The site on this helix-turn-helix transcriptional regulator from Mammaliicoccus sciuri poses a mixed chemical problem. Aromatic and aliphatic side chains offer a binder nonpolar surface to bury, but arginines and acidic residues lie among them, and covering a charge without supplying a partner is costly. The binder is a nanobody of 125 residues. Every structure and binding outcome here is a computational prediction, and none comes from an assay.

Target sequence: MNIVAKTDDIKIRMAELEIRQDELANNLNVTRPYLNALINGRKNSWRQAYRLSKELGGTIEEFFIVED

Starting nanobody: QVQLQESGGGLVQAGGSLRLSCAASGRTDSIYVVGWFRKAPGKEREFVAAIFLSSGLEYYADSVKGRFAFSRDNAKNTVYLQMNSLKPEDTAVYYCVAVVLVPTSGGDVDFYDYWGQGTQVTVSS

The predicted pose of the binder on its target:
């Protein structure tokens, strides 16, 4: 069972928090290209989705959907 | 570890209903998501539905939306899938799956899938 990013919801929350992708990648200890792929649904990971969602102050289901 | 046991499958006429059960045992407090997949002969396994246990948020495949619904009995660690208005196309082996969240050192987490053995649902015309 996989999950996929809700790209627009993630970007809206990042704008609300005034956090850039490079800052967010650094906070998550991932590369900027990896974070970009995660946010845009090109990479899928339950672990990284959980960590990203917590960094954005929310839950997985706020920022990700279950992939069919 | 987590163990899942499905039940409630059977033979039903088109338009009928069945309720599937997914009973969990073991480290049930670590279950994050419960889902259902189905496998029909000659087809790939497909997603049916999922529920996030903490938030209660539910997802359904388009082919079952409006016909299938979750409920649960937390005291029994059991999630139900009510299947209404069944069609011959719903004929499959239905598998319960649990996505389990496991804390790791340093405040990180890992996720693992656990699968049941499946229950047969057959919908006749």
């Amino acid at each position: 069972m996989n999950i996929v990013a809700k790209t627009d919801d993630i970007k809206i929350r990042m704008a609300e928090l005034e956090i850039r992708q490079d800052e967010l990648a650094n906070n998550l200890n991932v590369t900027r290209p990896y974070l970009n792929a995660l946010i845009n649904g090109r990479k899928n990971s339950w672990r990284q989705a959980y960590r990203l969602s917590k960094e954005l102050g929310g839950t997985i289901e706020e920022f990700f959907i279950v992939e069919d | 570890q987590v163990q899942l046991q499905e039940s409630g499958g059977g033979l039903v006429q088109a338009g009928g209903s069945l309720r599937l059960s997914c009973a969990a045992s073991g480290r049930t407090d670590s279950i994050y998501v419960v889902g259902w997949f189905r496998k029909a002969p000659g087809k790939e396994r497909e997603f049916v539905a999922a529920i996030f246990l903490s938030s209660g948020l539910e997802y359904y495949a388009d082919s079952v939306k409006g016909r299938f619904a979750f409920s649960r009995d937390n005291a029994k660690n059991t999630v139900y899938l009510q299947m209404n208005s069944l069609k011959p196309e719903d004929t499959a082996v239905y598998y319960c799956v649990a996505v389990v969240l496991v804390p790791t050192s340093g405040g990180d987490v890992d996720f693992y899938d656990y699968w049941g053995q499946g229950t047969q649902v057959t919908v006749s015309s």

Numbering runs sequentially along each chain, with no antibody scheme. The target presents W46, R47, Y50, R51, I60 and E61 on helices, M1, I3, F64, I65 and V66 on strands, and D68 in a loop. Substitutions are always in the nanobody. Each mutant is built from and compared with the parent sequence, meaning the best design so far.

Problem. Is G35F/L57Y/V109I predicted to be a gain-of-affinity mutant?

Solution. No, predicted affinity falls sharply. In the parent, G35 of CDR1 grazes target M1, L57 of CDR2 lies against target E61, and V109 of CDR3 meets target Y50. All three grow, so crowding is plausible, but the mutant has no reliable pose in which to check.

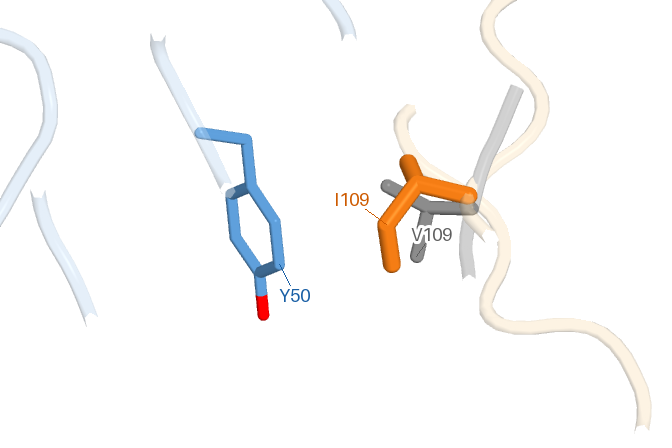
V109I beside target Y50, with the old side chain gray, the new one orange and target residues blue. These views use one predicted model apiece and draw its polar contacts as dashes; the text goes by what most predictions agree on, which may be fewer bonds.

Problem. Would swapping the parent sequence for V109D/D113M improve predicted binding?

Solution. No, it is a setback. D109 gives up valine's contact with target Y50 and only brushes target R47. In CDR3, M113 touches target M1 but lacks aspartate's hydrogen bond to its backbone. Nanobody D110 gains contact with target R47, while Y32, A50 and Y59 each lose an interaction. The new charge apparently fails to repay these losses.

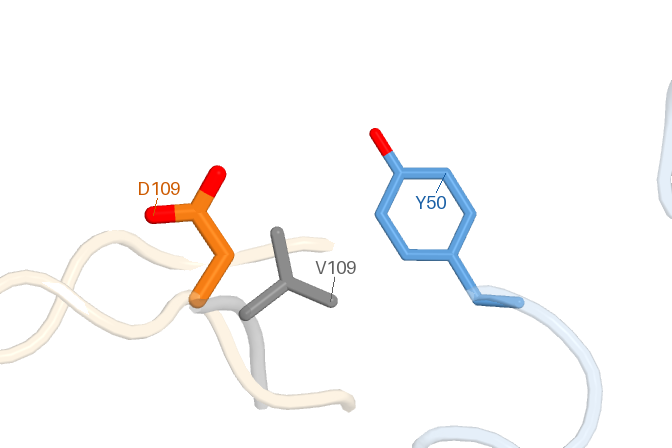
V109D with target Y50.

Problem. What is Y32I/L101M expected to do to binding?

Solution. It enhances predicted binding and becomes the parent sequence. In CDR1, I32 keeps tyrosine's contact with target W46 but not with I60. In CDR3, M101 rests on target Y50 as leucine did. Nanobody Y59 loses its hydrogen bond to the backbone of target F64. Flexible methionine may fit the ring better, but the contacts do not explain the gain.

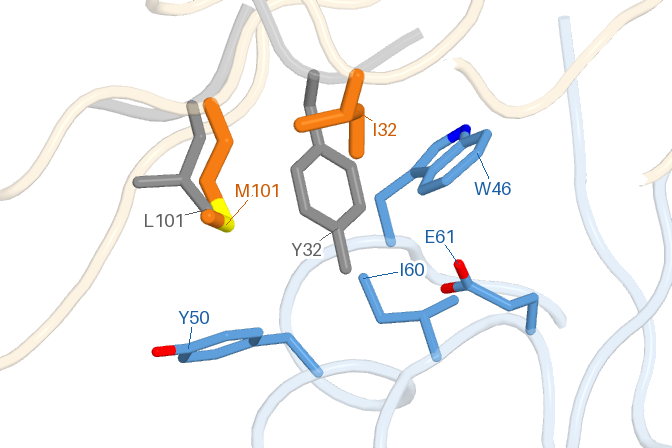
Y32I and L101M among target W46, Y50, I60 and E61.

Problem. Is S55G/D110E/D113Q predicted to be the better binder?

Solution. Yes, it is predicted better, and all three substitutions carry forward. In CDR2, G55 hydrogen-bonds to target E61 through its backbone, replacing serine's bond, and neighbouring S54 adds another. Q113 keeps the bond to the target M1 backbone and now also nestles against that residue, which a longer, neutral side chain may favor. Position 110 has no steady contact before or after, and nanobody F52 loses touch with target W46.

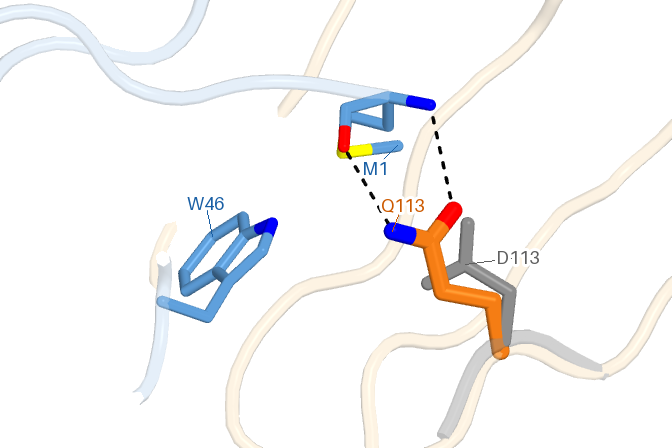
D113Q with target M1 and W46.

Problem. Does I32V/V33A/L57I raise predicted affinity?

Solution. Yes, it improves, and this mutant is the new parent sequence. The smaller CDR1 residues withdraw: V32 now only skims target W46, and A33 only skims target M1 and W46. I57 retains leucine's contact with target E61. Nanobody F52 regains target W46, suggesting that trimming CDR1 lets the aromatic rings settle together, although no substitution is tested alone.

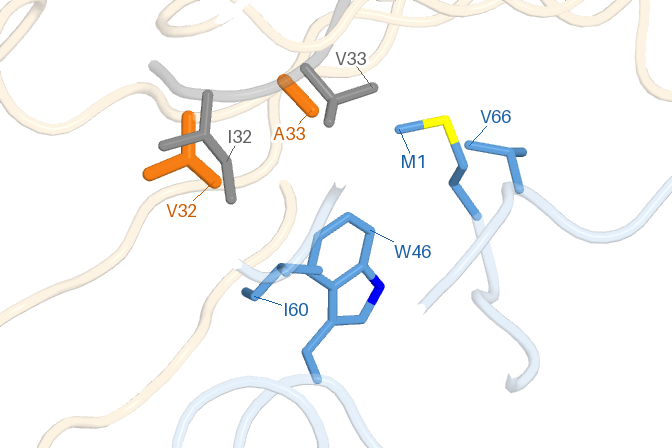
V33A and I32V near target M1, W46, I60 and V66.

Problem. Would A50Y/Y59N/F111L be a predicted improvement on the parent sequence?

Solution. No, it is a large setback, with no dependable pose. In the parent's CDR2, A50 fits against target M1 and V66, and Y59 covers target I65 and V66. F111 of CDR3 contacts target W46, R47, Y50 and I60. The mutant may both overfill a tight spot and remove useful rings.

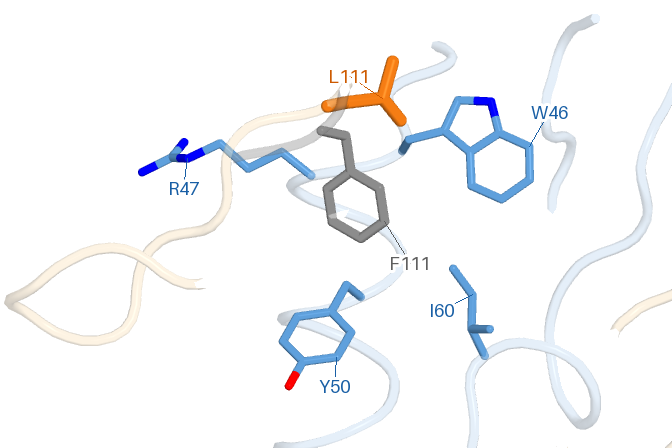
F111L amid target W46, R47, Y50 and I60.

Problem. How does G55I/F111Y affect modelled binding?

Solution. It impairs it severely, and no trustworthy complex emerges. Isoleucine puts a branched side chain where G55 offers its backbone to target E61. Tyrosine adds a hydroxyl to a ring lodged among target W46, R47, Y50 and I60. Either could disturb the fit.

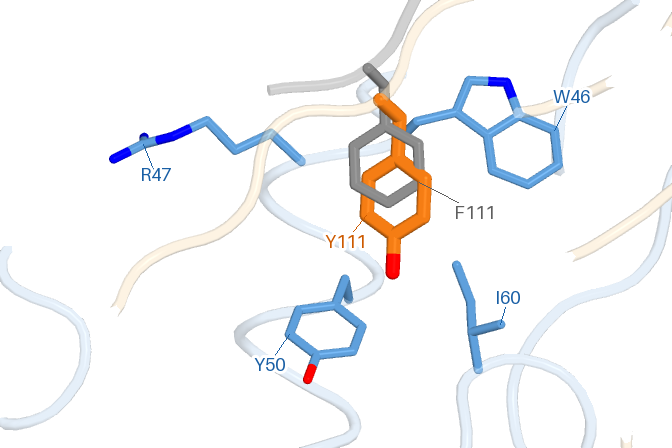
F111Y with target W46, R47, Y50 and I60.

Problem. Is V32T/Y59N/V109S predicted to bind better?

Solution. No, it is predicted far worse. T32 stays at the fringe of target W46, S109 still meets target Y50, and nanobody F52 picks up target I3. N59 exchanges tyrosine's cover of target I65 and V66 for a hydrogen bond to the V66 backbone. That bond probably cannot replace the buried nonpolar surface, though the other polar substitutions may contribute.

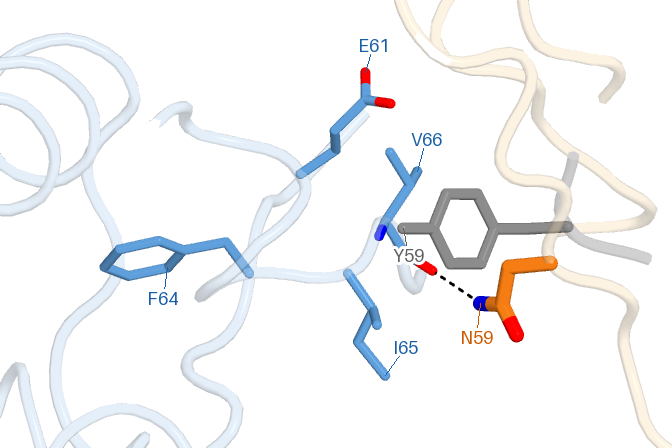
Y59N beside target E61, F64, I65 and V66.

Problem. Is G55D/V109I a gain-of-affinity mutant in the model?

Solution. No, predicted affinity drops steeply and the pose is unresolved. Aspartate would bring a negative charge near target E61, where glycine donates a backbone hydrogen bond. Repulsion is plausible, but V109I, beside target Y50, also appeared in an earlier mutant that fared badly and may share responsibility.

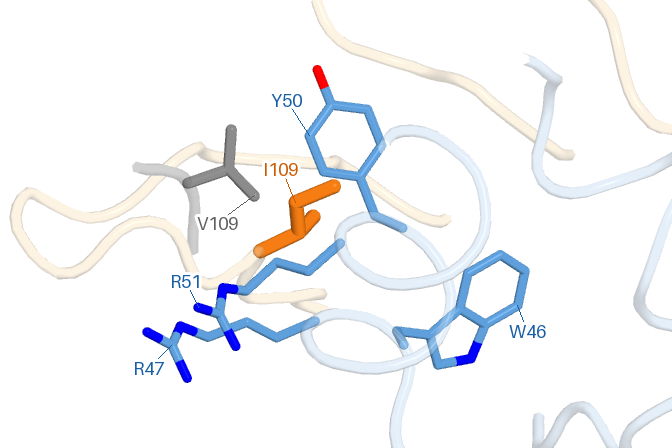
V109I near target W46, R47, Y50 and R51, with the mutant laid onto the parent's pose.

Problem. Would adopting G56N/Y59V/Q113W improve computed binding?

Solution. No, it is a major setback that leaves the binding mode uncertain. G56 of CDR2 only borders target E61 in the parent. Valine offers less surface than Y59 to target I65 and V66, and tryptophan is much bulkier than the glutamine bonded to the target M1 backbone. Their separate effects are unknown.

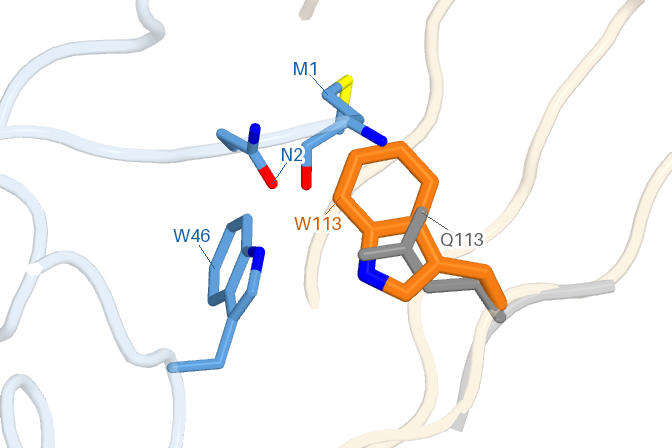
Q113W near target M1, N2 and W46, with the mutant superposed on the parent's pose.

Problem. What does F52D/S54R/F111G do to predicted binding?

Solution. It impairs it greatly, leaving no credible pose. The parent's F52 touches target W46, I60, E61 and V66, and F111 approaches W46 and I60 too. Removing both rings probably strips the interface of its nonpolar core and puts an acid near target E61. Arginine at 54, where serine now only grazes E61, does not rescue the mutant.

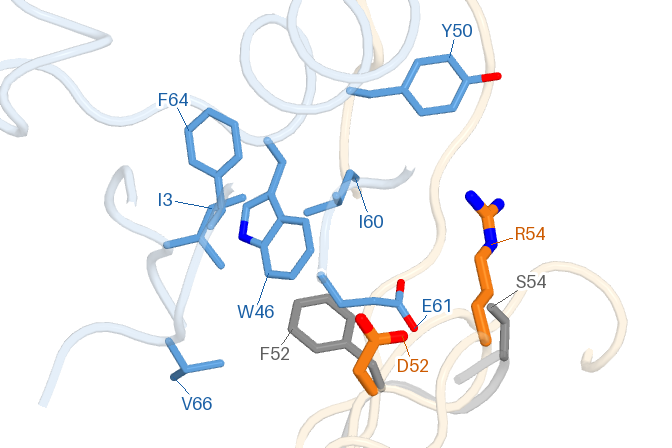
F52D and S54R near target I3, W46, Y50, I60, E61, F64 and V66, with the mutant laid onto the parent's pose.

Problem. Is G55S/M101L predicted to be the better binder?

Solution. No, it is predicted worse. Both substitutions restore starting residues. S55 touches and hydrogen-bonds to target E61 in place of glycine's backbone bond, and L101 reaches target W46 as well as Y50. The added contacts do not explain the decline, but the result supports keeping G55 and M101 as a pair.

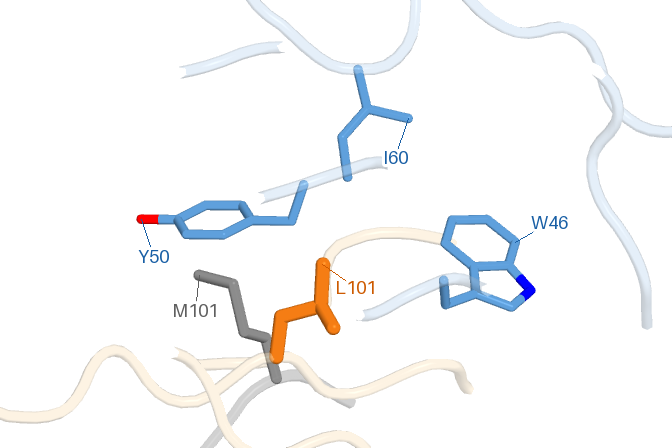
M101L with target W46, Y50 and I60.

Problem. Does I57M/V99S/M101L gain predicted affinity?

Solution. No, it loses a great deal, and the pose shifts. M57 leaves target E61 and L101 leaves target Y50. In CDR3, S99 keeps valine's contact with target W46 and adds R47. Nanobody A33 gains target W46, but F111 loses target Y50 and I60, and Q113 no longer rests against target M1. The substitutions may together unseat CDR3.

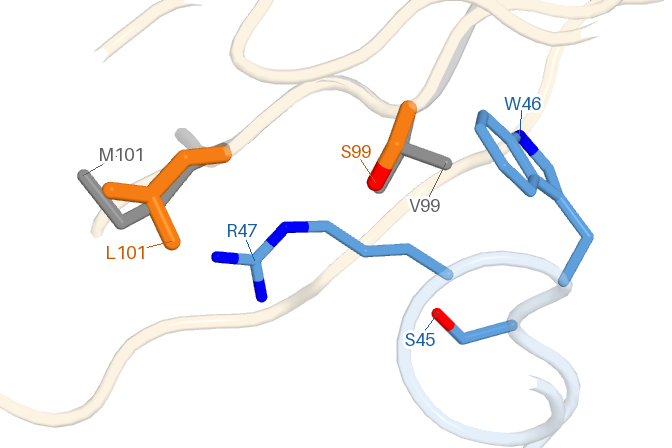
V99S and M101L near target S45, W46 and R47, with the parent laid onto the mutant's pose.

Problem. Would replacing the parent sequence with G56F/F111K improve predicted binding?

Solution. No, it is a large setback. F56 finds no steady partner, and K111 retains only target W46 from phenylalanine's contacts. Nanobody G55 and Q113 lose their hydrogen bonds. New contacts from F52 to target I65 and M101 to target W46, plus a D108 salt bridge to target R51, do not compensate. Lysine seems ill suited to a largely nonpolar site bordered by arginine.

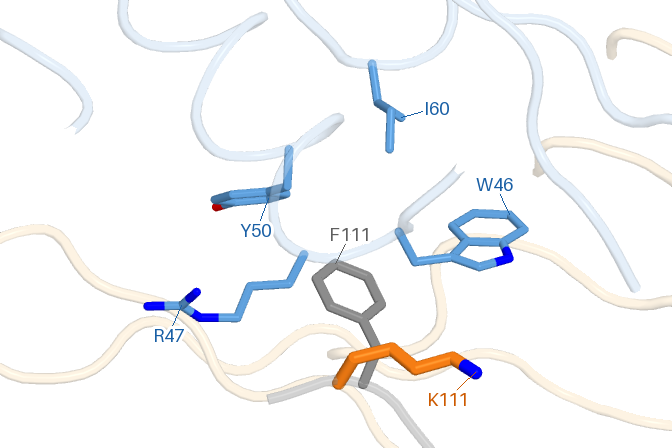
F111K among target W46, R47, Y50 and I60.

Problem. What is the computed effect of S54R/Y59F/D108Q on binding?

Solution. Binding is predicted to be badly impaired, with no convincing pose. Q108 in CDR3 cannot reproduce aspartate's salt bridge to target R47. R54 adds bulk and positive charge near target E61, and F59 removes the hydroxyl from the ring over target I65 and V66. The lost charge pair is one plausible cause, but none is isolated.

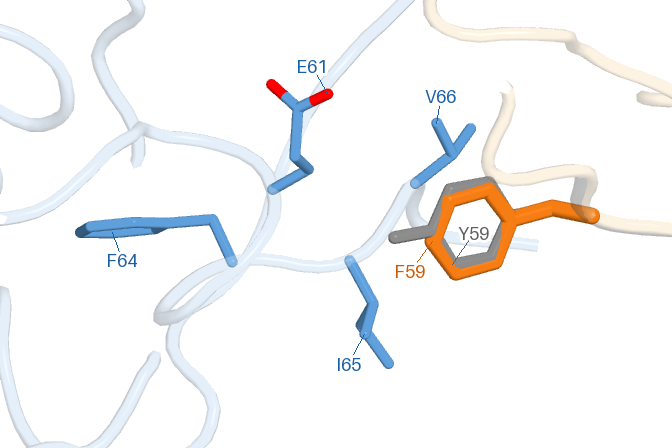
Y59F near target E61, F64, I65 and V66, with the mutant superposed on the parent's pose.

Problem. Is S54A/F111Y predicted to outperform the parent sequence?

Solution. No, it is predicted far worse. A54, like serine, scarcely reaches target E61. Y111 keeps target W46, R47 and Y50 but loses I60. Because position 54 makes so little contact, the likelier cause is a hydroxyl that keeps the ring from seating against the target's isoleucine.

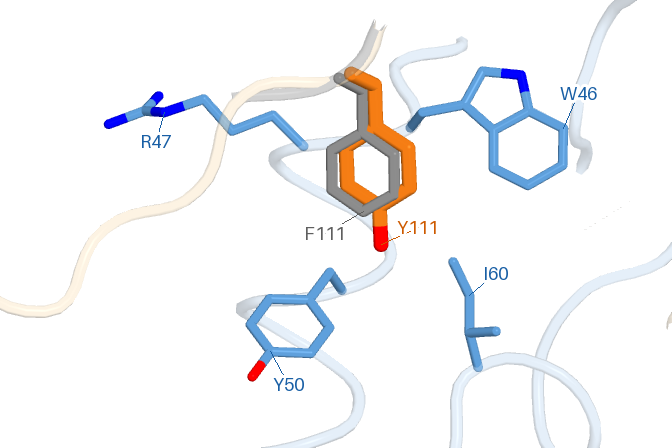
F111Y beside target W46, R47, Y50 and I60.

Problem. Is Y59S/D108G/F111M predicted to gain affinity?

Solution. No, predicted affinity falls heavily. S59 hardly reaches target I65 and V66, G108 forfeits the salt bridge to target R47, and M111 holds only target W46. Nanobody Q113 also loosens against target M1. Backbone hydrogen bonds from G56 to target E61 and V109 to target R47 appear, and M101 reaches target W46, but these seem poor replacements for the rings and charge pair.

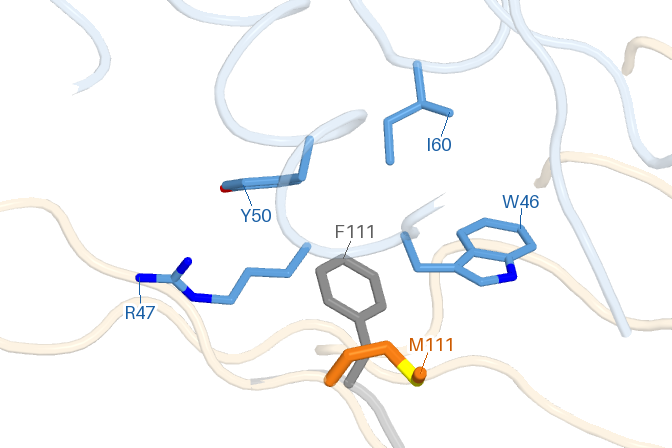
F111M with target W46, R47, Y50 and I60.

The best design is therefore the parent sequence established by I32V/V33A/L57I. It differs from the start by Y32V/V33A/S55G/L57I/L101M/D110E/D113Q and is predicted to bind far better, though confidence in its interface is only moderate.

Final nanobody: QVQLQESGGGLVQAGGSLRLSCAASGRTDSIVAVGWFRKAPGKEREFVAAIFLSGGIEYYADSVKGRFAFSRDNAKNTVYLQMNSLKPEDTAVYYCVAVVMVPTSGGDVEFYQYWGQGTQVTVSS

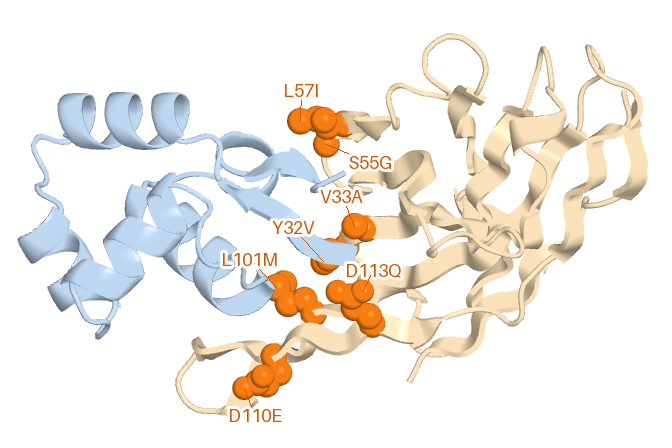
The final complex, with the target pale blue, the nanobody pale orange and side chains that differ from the start as orange spheres.

The predictions favor a binder with an aromatic core: F52 and F111 around target W46 and I60, and Y59 across target I65 and V66. Every mutant altering one of these rings fares far worse, although always alongside other substitutions. Nonpolar support comes from V99 at target W46, M101 and V109 at target Y50, F37 and V97 at target M1, F47 at target V66 and D68, and a small A50 between target M1 and V66.

Around that core, the models favor acidic D108 opposite target R47, G55 offering its backbone to target E61 with I57 alongside, neutral Q113 bonded to the target M1 backbone, and small CDR1 residues at 32 and 33. They argue against shrinking the rings or adding polarity at 111, putting bulk or negative charge at 55, and trading broad nonpolar contact for scattered hydrogen bonds.